A patch of exposed aromatic and aliphatic side chains, spread over strands and loops and mixed with polar groups, poses a problem of both shape and solvation. A binder has to cover the oily surface closely while paying for any polar atom it takes out of water. Here the patch belonged to a DUF1905 domain-containing protein from Acinetobacter, and the binder was a nanobody of 126 residues.

Target sequence: MIDNERQFSVESTVQRYSGAGGWHYVIVPKKQAMEIKNYLLQRQSWGLISVTVTVGQSVWKTSIFPDKQSEGYLLPLKAEIRNKEKIYLGDSILFSIALSV

Starting nanobody: QVQLQESGGGLVQAGGSLRLSCAASGRTIEDYAPGWYRQAPGKEREFVATIFPLGSTNYADSVKGRFTISRDNAKNTVYLQMNSLKPEDTAVYYCAARSIEAIFNGRVTEDSFGYWGQGTQVTVSS

In silico complex, binder last:
């Protein structure tokens, strides 16, 4: 098994952004967020982290970004994935994140 | 598509303050993740600050505690408050915005540019 990826498994509740657009998201909690930050410590970038996400049968690429309130990361759930996986607001879902760098 | 126009740059002595503004038009800035970048002569463009959805902010280590990014969605404007300025802060400052939709679709590569202003010069004298 090649250990050139870092994977993080998370269970989190689906929330909806109340502003324009109405985007759905989950939070990567503080503990896993700190592990991700430590893994990427040397980069001074604008804060978007490219990840590969797995939920059920779906695997896709997206970006995660800091969430100040939770001290974790916000992971967006695009409509295509939500429709395919039958994911709704308020659901608790299990997902995994792989760092694609 | 969104159009961005910076203002507020100028000459200021070390220790001074400036406030940059970035007025957005064509689209509401609320649909974007805005940020500030800078480029000094002979150097690569570098990240300064950004606001993410839900209001979280991130800053380059070199400006933390001195610079504050903010947005006013009603005025369709993004700000950069720069305090305790140093000669090393001398650069052309650019406002940039990346579509939230593009971010969510994974089309925002680390080096893909969204929309950029033309820049405003900040010169900090010693």
């Amino acid at each position: 098994m090649i250990d050139n990826e870092r994977q993080f498994s998370v269970e989190s509740t689906v929330q909806r952004y109340s502003g324009a657009g109405g985007w759905h998201y989950v939070i990567v909690p503080k503990k896993q967020a700190m592990e991700i930050k430590n893994y990427l410590l040397q980069r001074q970038s604008w804060g978007l982290i490219s990840v590969t996400v797995t939920v059920g049968q779906s695997v896709w690429k997206t970006s995660i970004f800091p969430d100040k309130q939770s001290e974790g990361y916000l992971l967006p759930l695009k409509a295509e994935i939500r429709n395919k996986e039958k994911i709704y607001l308020g659901d608790s879902i299990l997902f995994s994140i792989a760092l694609s760098v | 598509q969104v159009q961005l126009q910076e203002s507020g740059g100028g000459l200021v002595q070390a220790g001074g303050s400036l406030r940059l503004s970035c007025a957005a038009s064509g689209r509401t800035i609320e649909d974007y993740a805005p940020g500030w970048y800078r480029q000094a002569p002979g150097k690569e463009r570098e990240f300064v600050a950004t606001i993410f959805p839900l209001g979280s902010t991130n800053y380059a280590d070199s400006v933390k505690g001195r610079f504050t990014i903010s947005r006013d969605n009603a005025k369709n404007t993004v700000y950069l408050q720069m305090n305790s300025l140093k000669p090393e802060d001398t650069a052309v400052y650019y406002c940039a915005a990346r579509s939230i939709e593009a971010i969510f679709n994974g089309r925002v590569t680390e080096d893909s540019f969204g929309y950029w202003g033309q820049g405003t010069q900040v010169t900090v004298s010693s």

All structures and outcomes below came from a structural model, so they are plausible predictions that have not been checked by experiment. Residues are numbered sequentially along each chain, without an antibody numbering scheme.

At the start, the nanobody's framework residues Tyr37 and Phe47 lay against target Trp46. Of its binding loops, CDR2 covered target Tyr17, Leu48, Phe65 and their neighbors, while CDR3 shared part of that surface and extended to target Trp23, Thr62 and Pro76. Each candidate made one swap in the best nanobody so far, called the baseline, and was compared with it.

The first candidate changed Thr109 to Trp in CDR3, and it ranked lower. Threonine had only grazed target Trp46, and with tryptophan the nanobody could not be placed reliably. The large indole may have been hard to accommodate beside that target loop, although there were no dependable new contacts to confirm this.

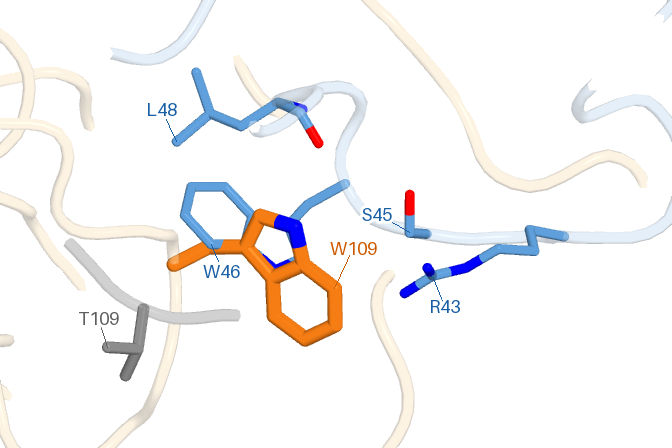
Thr109 to Trp, overlaid on the baseline pose, with the old side chain in gray, the new one in orange and target Arg43, Ser45, Trp46 and Leu48 in blue. Each close-up shows one of several predicted models, with close polar atoms joined by dashes; the text counts only contacts that most of the models share.

Swapping Phe52 to His in CDR2 made predicted affinity fall sharply. The phenyl ring had rested on target Gly47, Leu48, Phe65 and Pro66, a largely nonpolar surface, and the variant gave no trustworthy pose. Histidine is also aromatic, but it is smaller and more polar, so it probably covered less of this surface while costing more to remove from water.

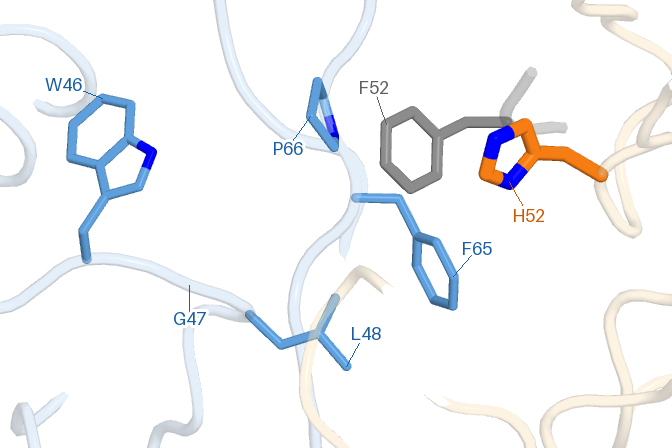
Phe52 to His, with target Trp46, Gly47, Leu48, Phe65 and Pro66.

At the same position, Phe52 to Tyr left the ranking about level. Tyrosine kept the packing against target Leu48, Phe65 and Pro66 but no longer met Gly47, and binder Ser56 lost its hydrogen bond to the backbone of target Pro66. The six-membered ring appeared to do the useful work, with the hydroxyl bringing no net benefit. The baseline kept phenylalanine.

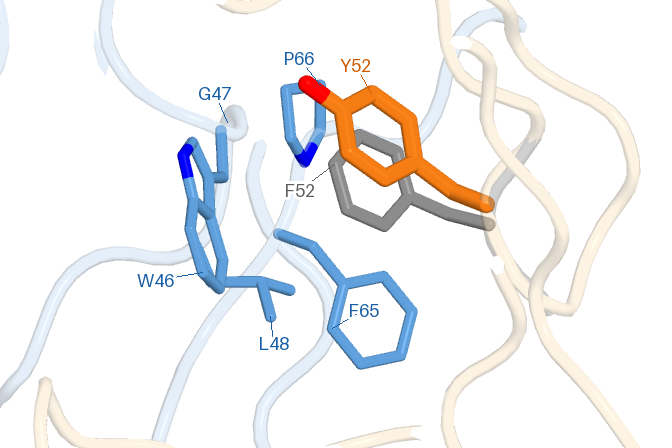
Phe52 to Tyr beside target Gly47, Leu48, Phe65 and Pro66.

With Phe104 to Ile in CDR3, predicted affinity rose. Phenylalanine had touched target Trp23, Phe65 and Pro76, while its backbone formed a hydrogen bond to target Thr62. Isoleucine exchanged the Phe65 contact for one with target Lys78 and preserved the rest. Elsewhere, the backbone of binder Ile103 gained a hydrogen bond to target Thr62, and binder Ser56 settled against target Pro66. A compact, branched hydrocarbon may have let the loop seat better than the flat ring did. This candidate became the baseline.

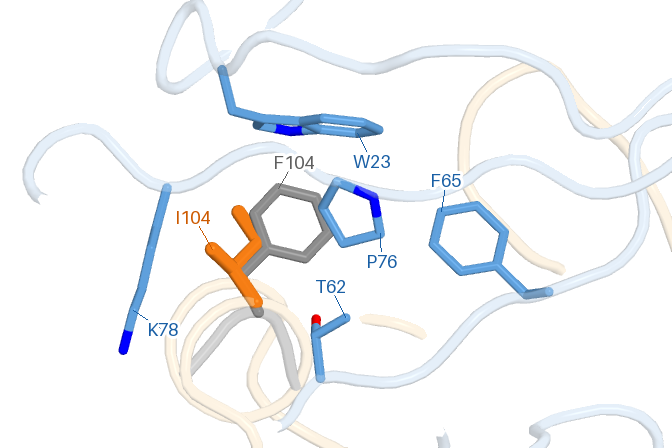
Phe104 to Ile among target Trp23, Thr62, Phe65, Pro76 and Lys78.

Val108 to Asn, also in CDR3, made little difference to predicted affinity. Valine had leaned on target Leu48, whereas asparagine lay against target Ser63 and hydrogen-bonded to it and to target Ser50. Binder Ser56 meanwhile lost its bond to the backbone of target Lys68. New hydrogen bonds replace ones that the same groups made with water, which may be why the trade came out even. Valine stayed.

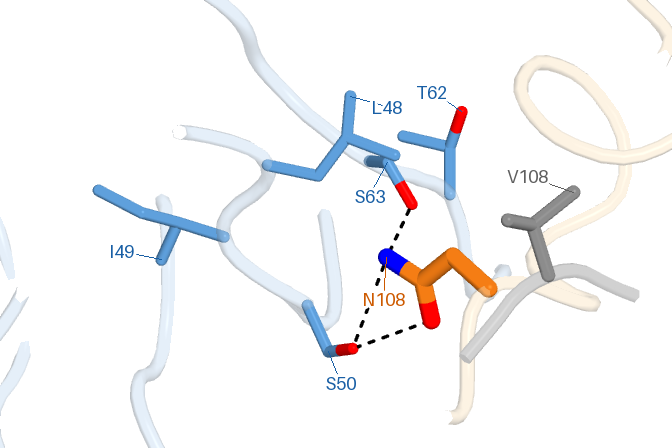
Val108 to Asn near target Leu48, Ser50 and Ser63.

The candidate carrying Pro53 to Trp in CDR2 was expected to be a much weaker binder. In the baseline, proline nestled among the aromatic rings of target Tyr17, Trp23 and Phe65. No reliable arrangement emerged with tryptophan. Proline both restricts the backbone and offers a small ring that sits well on aromatic faces, and the swap plausibly sacrificed these properties while adding awkward bulk.

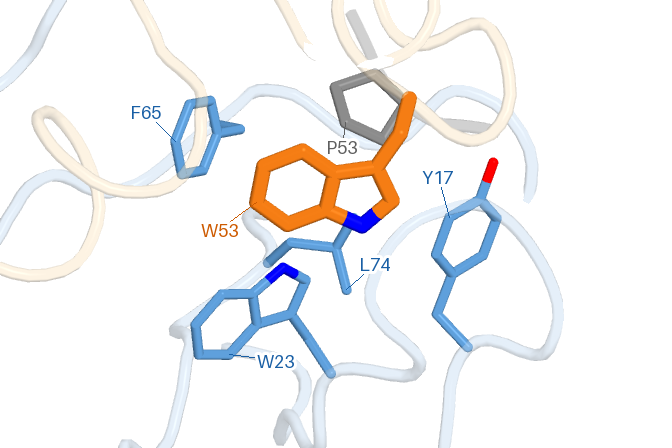
Pro53 to Trp, with target Tyr17, Trp23, Phe65 and Leu74.

Changing Ile103 to Thr in CDR3 sent the design far down the ranking. Isoleucine had covered target Leu48 and Phe65 and bonded through its backbone to target Thr62; the variant's position on the target was uncertain. Threonine branches at the same carbon as isoleucine, but it is shorter and carries a hydroxyl. Branching alone therefore seemed insufficient without the nonpolar reach.

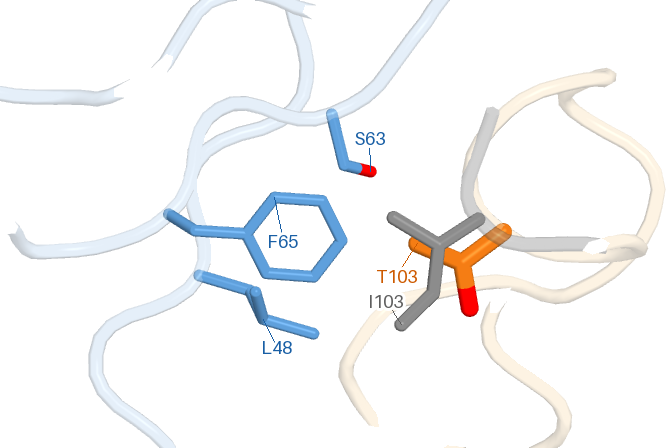
Ile103 to Thr beside target Leu48, Ser63 and Phe65.

Val108 to Ser ranked about the same as the baseline. Serine gave up valine's contact with target Leu48 and formed a hydrogen bond to target Ser63. Together with the asparagine result, this suggested a position on the border between nonpolar and polar surface, where either kind of contact served about equally. The swap was not kept.

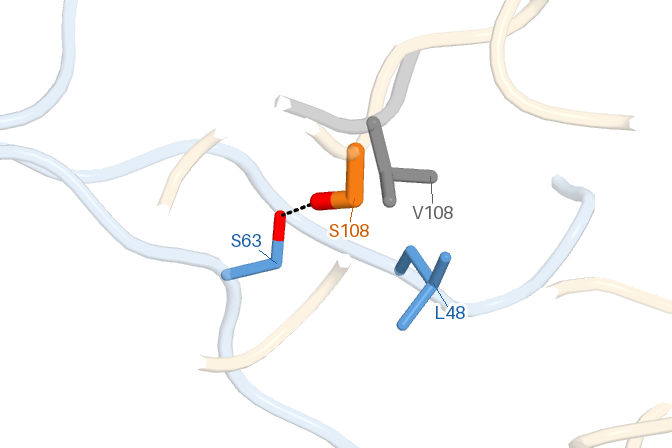
Val108 to Ser, with target Leu48 and Ser63.

The swap of Ile103 to Arg brought a steep fall in predicted affinity. In place of isoleucine's fit against target Leu48 and Phe65, there was no credible pose to examine. Arginine has the length that threonine lacked, but it ends in a charged group that is costly to bury. The two results pointed to a need for hydrocarbon of the appropriate shape here.

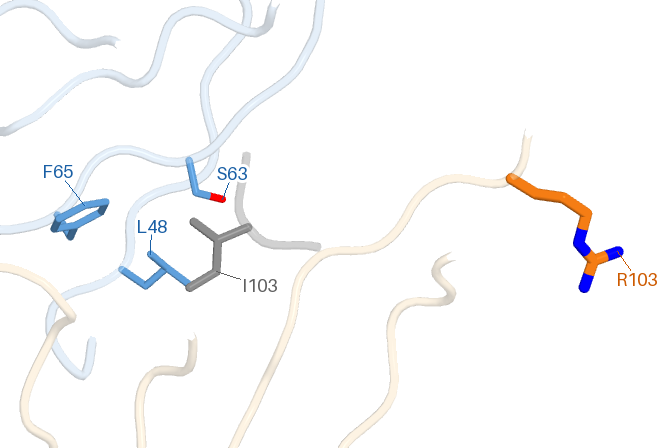
Ile103 to Arg, overlaid on the baseline pose near target Leu48, Ser63 and Phe65.

After Ser99 to Glu in CDR3, predicted affinity was essentially unchanged. Neither residue made lasting contact with the target, though the backbone hydrogen bond from binder Ile103 to target Thr62 disappeared. A charge was probably tolerated here because it could stay in water, away from the packed surface. The baseline retained serine.

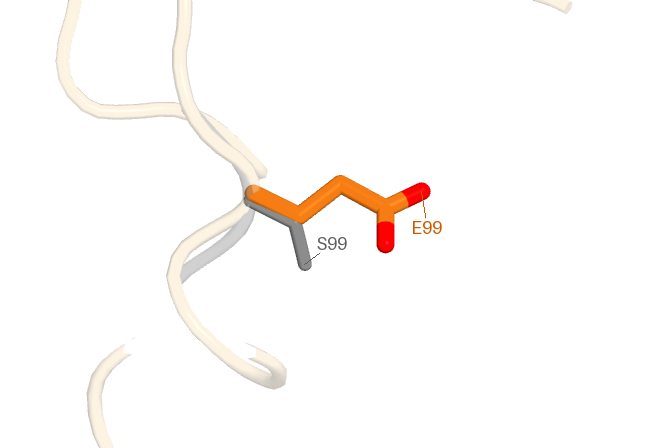
Ser99 to Glu, with no target residue near enough to be drawn.

The Pro53 to Ala candidate ranked far lower. Proline's contacts with target Tyr17, Trp23 and Phe65 gave way to a complex too uncertain to interpret. Alanine is small, so crowding could not account for both this result and the tryptophan one. A more likely common cause was the loss of proline itself, whether through its ring packing or its hold on the shape of CDR2.

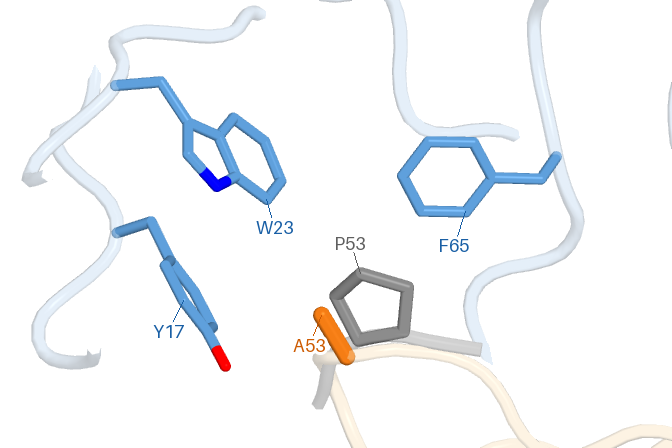
Pro53 to Ala, overlaid on the baseline pose with target Tyr17, Trp23 and Phe65.

Thr50 to Val in CDR2 was expected to bind about as well as the baseline. Replacing the hydroxyl with a methyl group turned a glancing touch on target Trp46 into real packing. However, binder Phe52 lost contact with target Gly47, and binder Ile103 lost its backbone bond to target Thr62. The local gain may have been offset by these losses, and threonine remained.

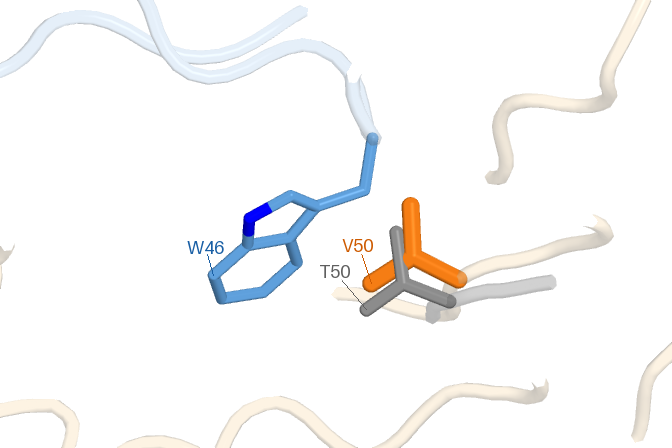
Thr50 to Val next to target Trp46.

When the swap was Ile104 to His, predicted affinity fell a long way. Isoleucine had fitted against target Trp23, Pro76 and Lys78, with its backbone bonded to target Thr62, but the histidine variant could not be positioned with any assurance. Since the larger phenylalanine had been accommodated here, histidine's polarity was a likelier cause than its size.

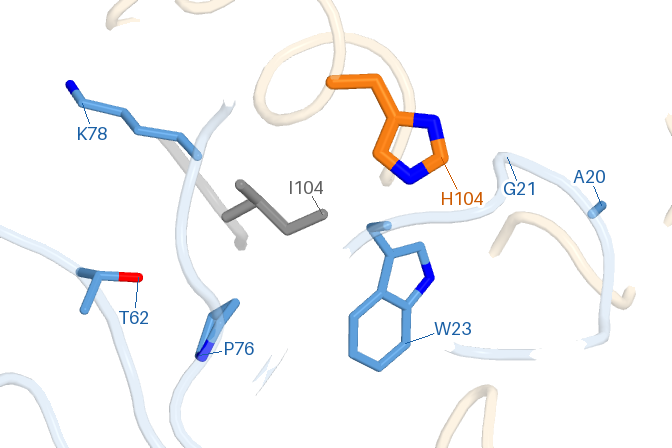
Ile104 to His, overlaid on the baseline pose among target Trp23, Thr62, Pro76 and Lys78.

Back in CDR2, Phe52 to Glu ranked far below the baseline. The ring that had spanned target Gly47, Leu48, Phe65 and Pro66 was gone, and no well-defined binding mode remained. A carboxylate holds water tightly, and these target residues offer no positive charge to compensate for stripping that water away, which probably made glutamate a poor match.

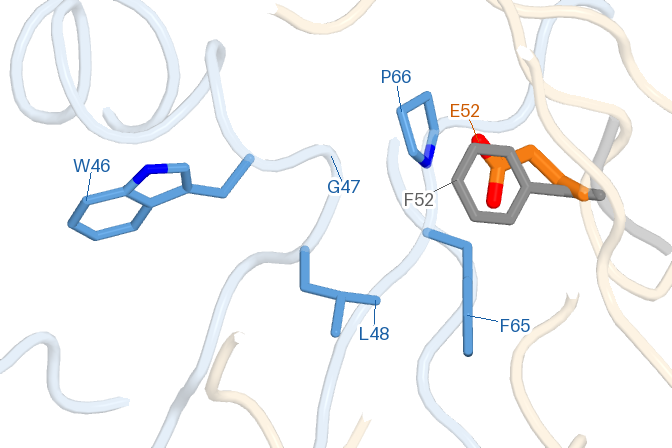
Phe52 to Glu, with target Gly47, Leu48, Phe65 and Pro66.

Phe52 to Arg was expected to be a far weaker binder as well. It left no dependable picture of what replaced the ring's packing around target Leu48 and Phe65. With both signs of charge disfavored, along with histidine, and tyrosine tolerated, the simplest reading was that this surface preferred a large, mostly nonpolar ring.

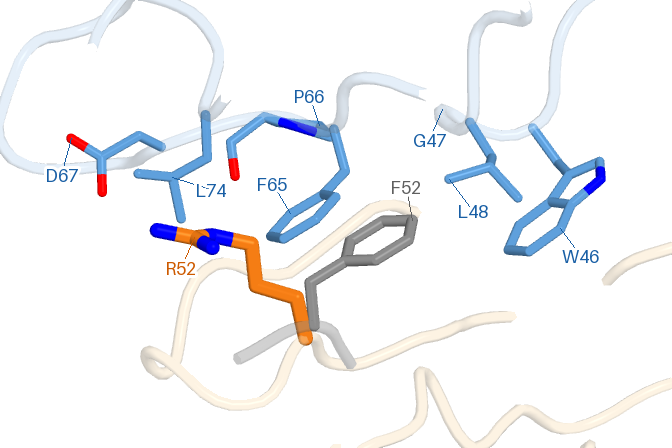
Phe52 to Arg, overlaid on the baseline pose near target Leu48, Phe65, Pro66 and Asp67.

Ile104 to Met held predicted affinity roughly steady. Methionine reproduced the contacts with target Trp23, Pro76 and Lys78 and the backbone bond to target Thr62, while binder Asn58 gained a hydrogen bond to the backbone of target Ser45. Because methionine is unbranched, aliphatic character seemed to matter more here than isoleucine's exact shape. Isoleucine stayed in the baseline.

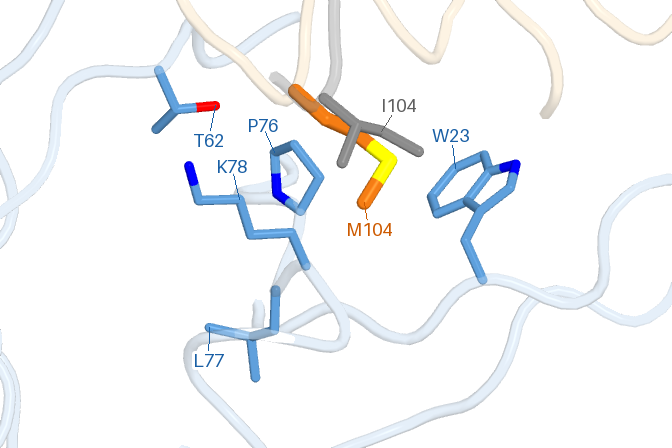
Ile104 to Met among target Trp23, Thr62, Pro76 and Lys78.

The candidate with Ser56 to Asn in CDR2 ranked lower. Serine had hydrogen-bonded to the backbone of target Pro66 and Lys68 and pressed against target Pro66 and Asp67. Asparagine kept only the bond to Pro66. In CDR3, binder Ile103 lost its backbone bond to target Thr62, and binder Ile104 parted from target Lys78. The longer side chain may have lacked room and nudged the whole nanobody.

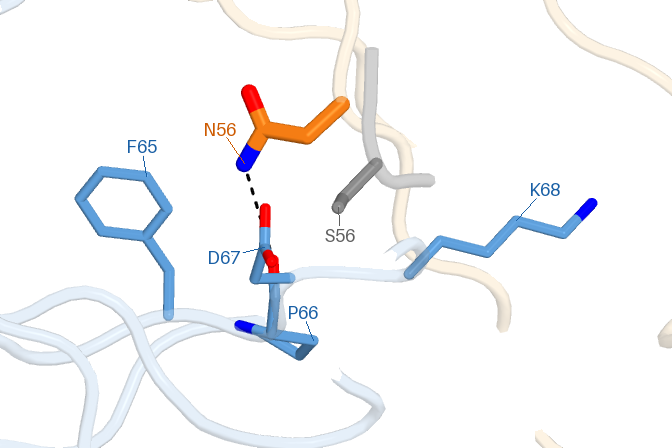
Ser56 to Asn beside target Phe65, Pro66, Asp67 and Lys68.

The candidate with Ser56 to Gly ranked far higher. Glycine gave up serine's hydrogen bonds and packing, and only brushed target Pro66 and Lys68. The bond from binder Asn58 to the backbone of target Trp46 was also lost, as was the backbone bond from binder Ile103 to target Thr62. The contacts thus did not explain the gain. The order of glycine, then serine, then asparagine would fit a cramped spot, or a turn that benefits from backbone angles most accessible to glycine. This candidate became the baseline, carrying Gly56 along with Ile104.

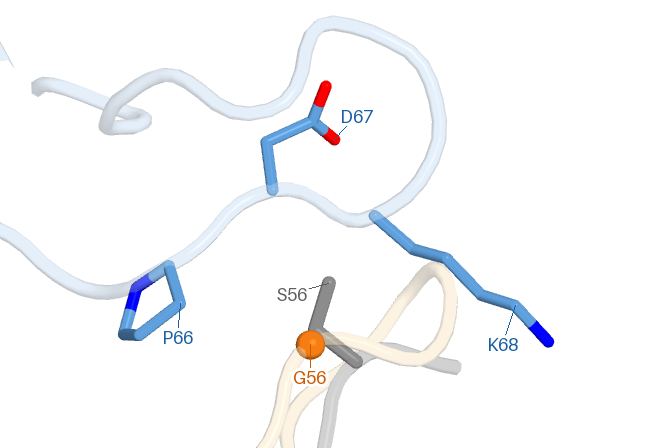
Ser56 to Gly beside target Pro66, Asp67 and Lys68.

In CDR1, Asp31 to Asn produced no clear change in predicted affinity. Aspartate had hydrogen-bonded to target Tyr17 and rested on target Ala20, whereas asparagine merely skimmed Ala20. The neighboring binder residue Glu30 picked up a hydrogen bond to target Tyr17, which may have compensated. The swap was not carried forward.

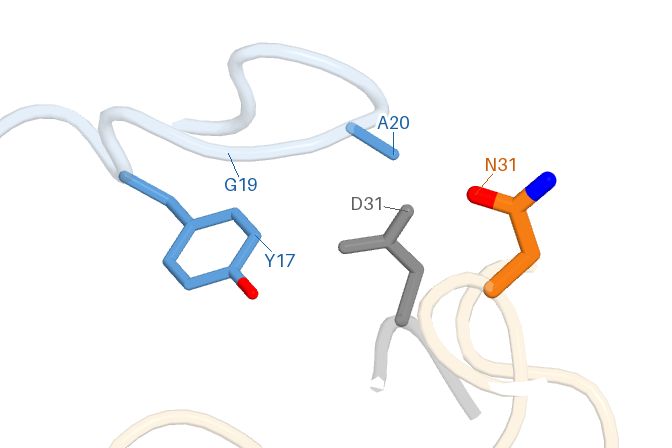
Asp31 to Asn near target Tyr17, Gly19 and Ala20.

The best design overall combined Phe104 to Ile with Ser56 to Gly. It ranked far higher than the starting nanobody, and its interface was predicted with moderate confidence.

Final nanobody: QVQLQESGGGLVQAGGSLRLSCAASGRTIEDYAPGWYRQAPGKEREFVATIFPLGGTNYADSVKGRFTISRDNAKNTVYLQMNSLKPEDTAVYYCAARSIEAIINGRVTEDSFGYWGQGTQVTVSS

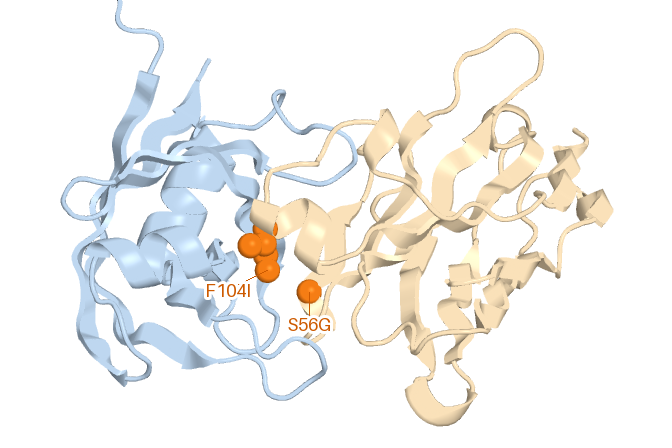
The whole final complex, with the target in pale blue, the binder in pale orange and the side chains that differ from the start as orange spheres.

Taken together, the predictions favored a closely fitted nonpolar center built from CDR2 and CDR3. Binder position 52 called for phenylalanine or tyrosine over target Leu48, Phe65 and Pro66, and position 53 for proline against target Tyr17 and Trp23. Binder position 103 did best with isoleucine on target Leu48 and Phe65, while position 104 preferred an aliphatic chain, isoleucine or methionine, against target Trp23 and Pro76, with its backbone bonded to target Thr62. At binder position 56, glycine was strongly favored even at the expense of hydrogen bonds. Binder Tyr37, Phe47, Glu110 and Phe113 surrounded target Trp46 in the final model, though no swap tested their contribution.

The predictions disfavored polar or charged replacements for the hydrocarbon at binder positions 52, 103 and 104, apart from the tolerated tyrosine at 52. They also went against removing the proline at 53, enlarging the side chain at 56 and placing tryptophan at 109. Binder positions 31, 50, 99 and 108 accepted the swaps tried without clear gain or loss, so added contacts around the edge appeared to count for less than the fit and chemistry of the center.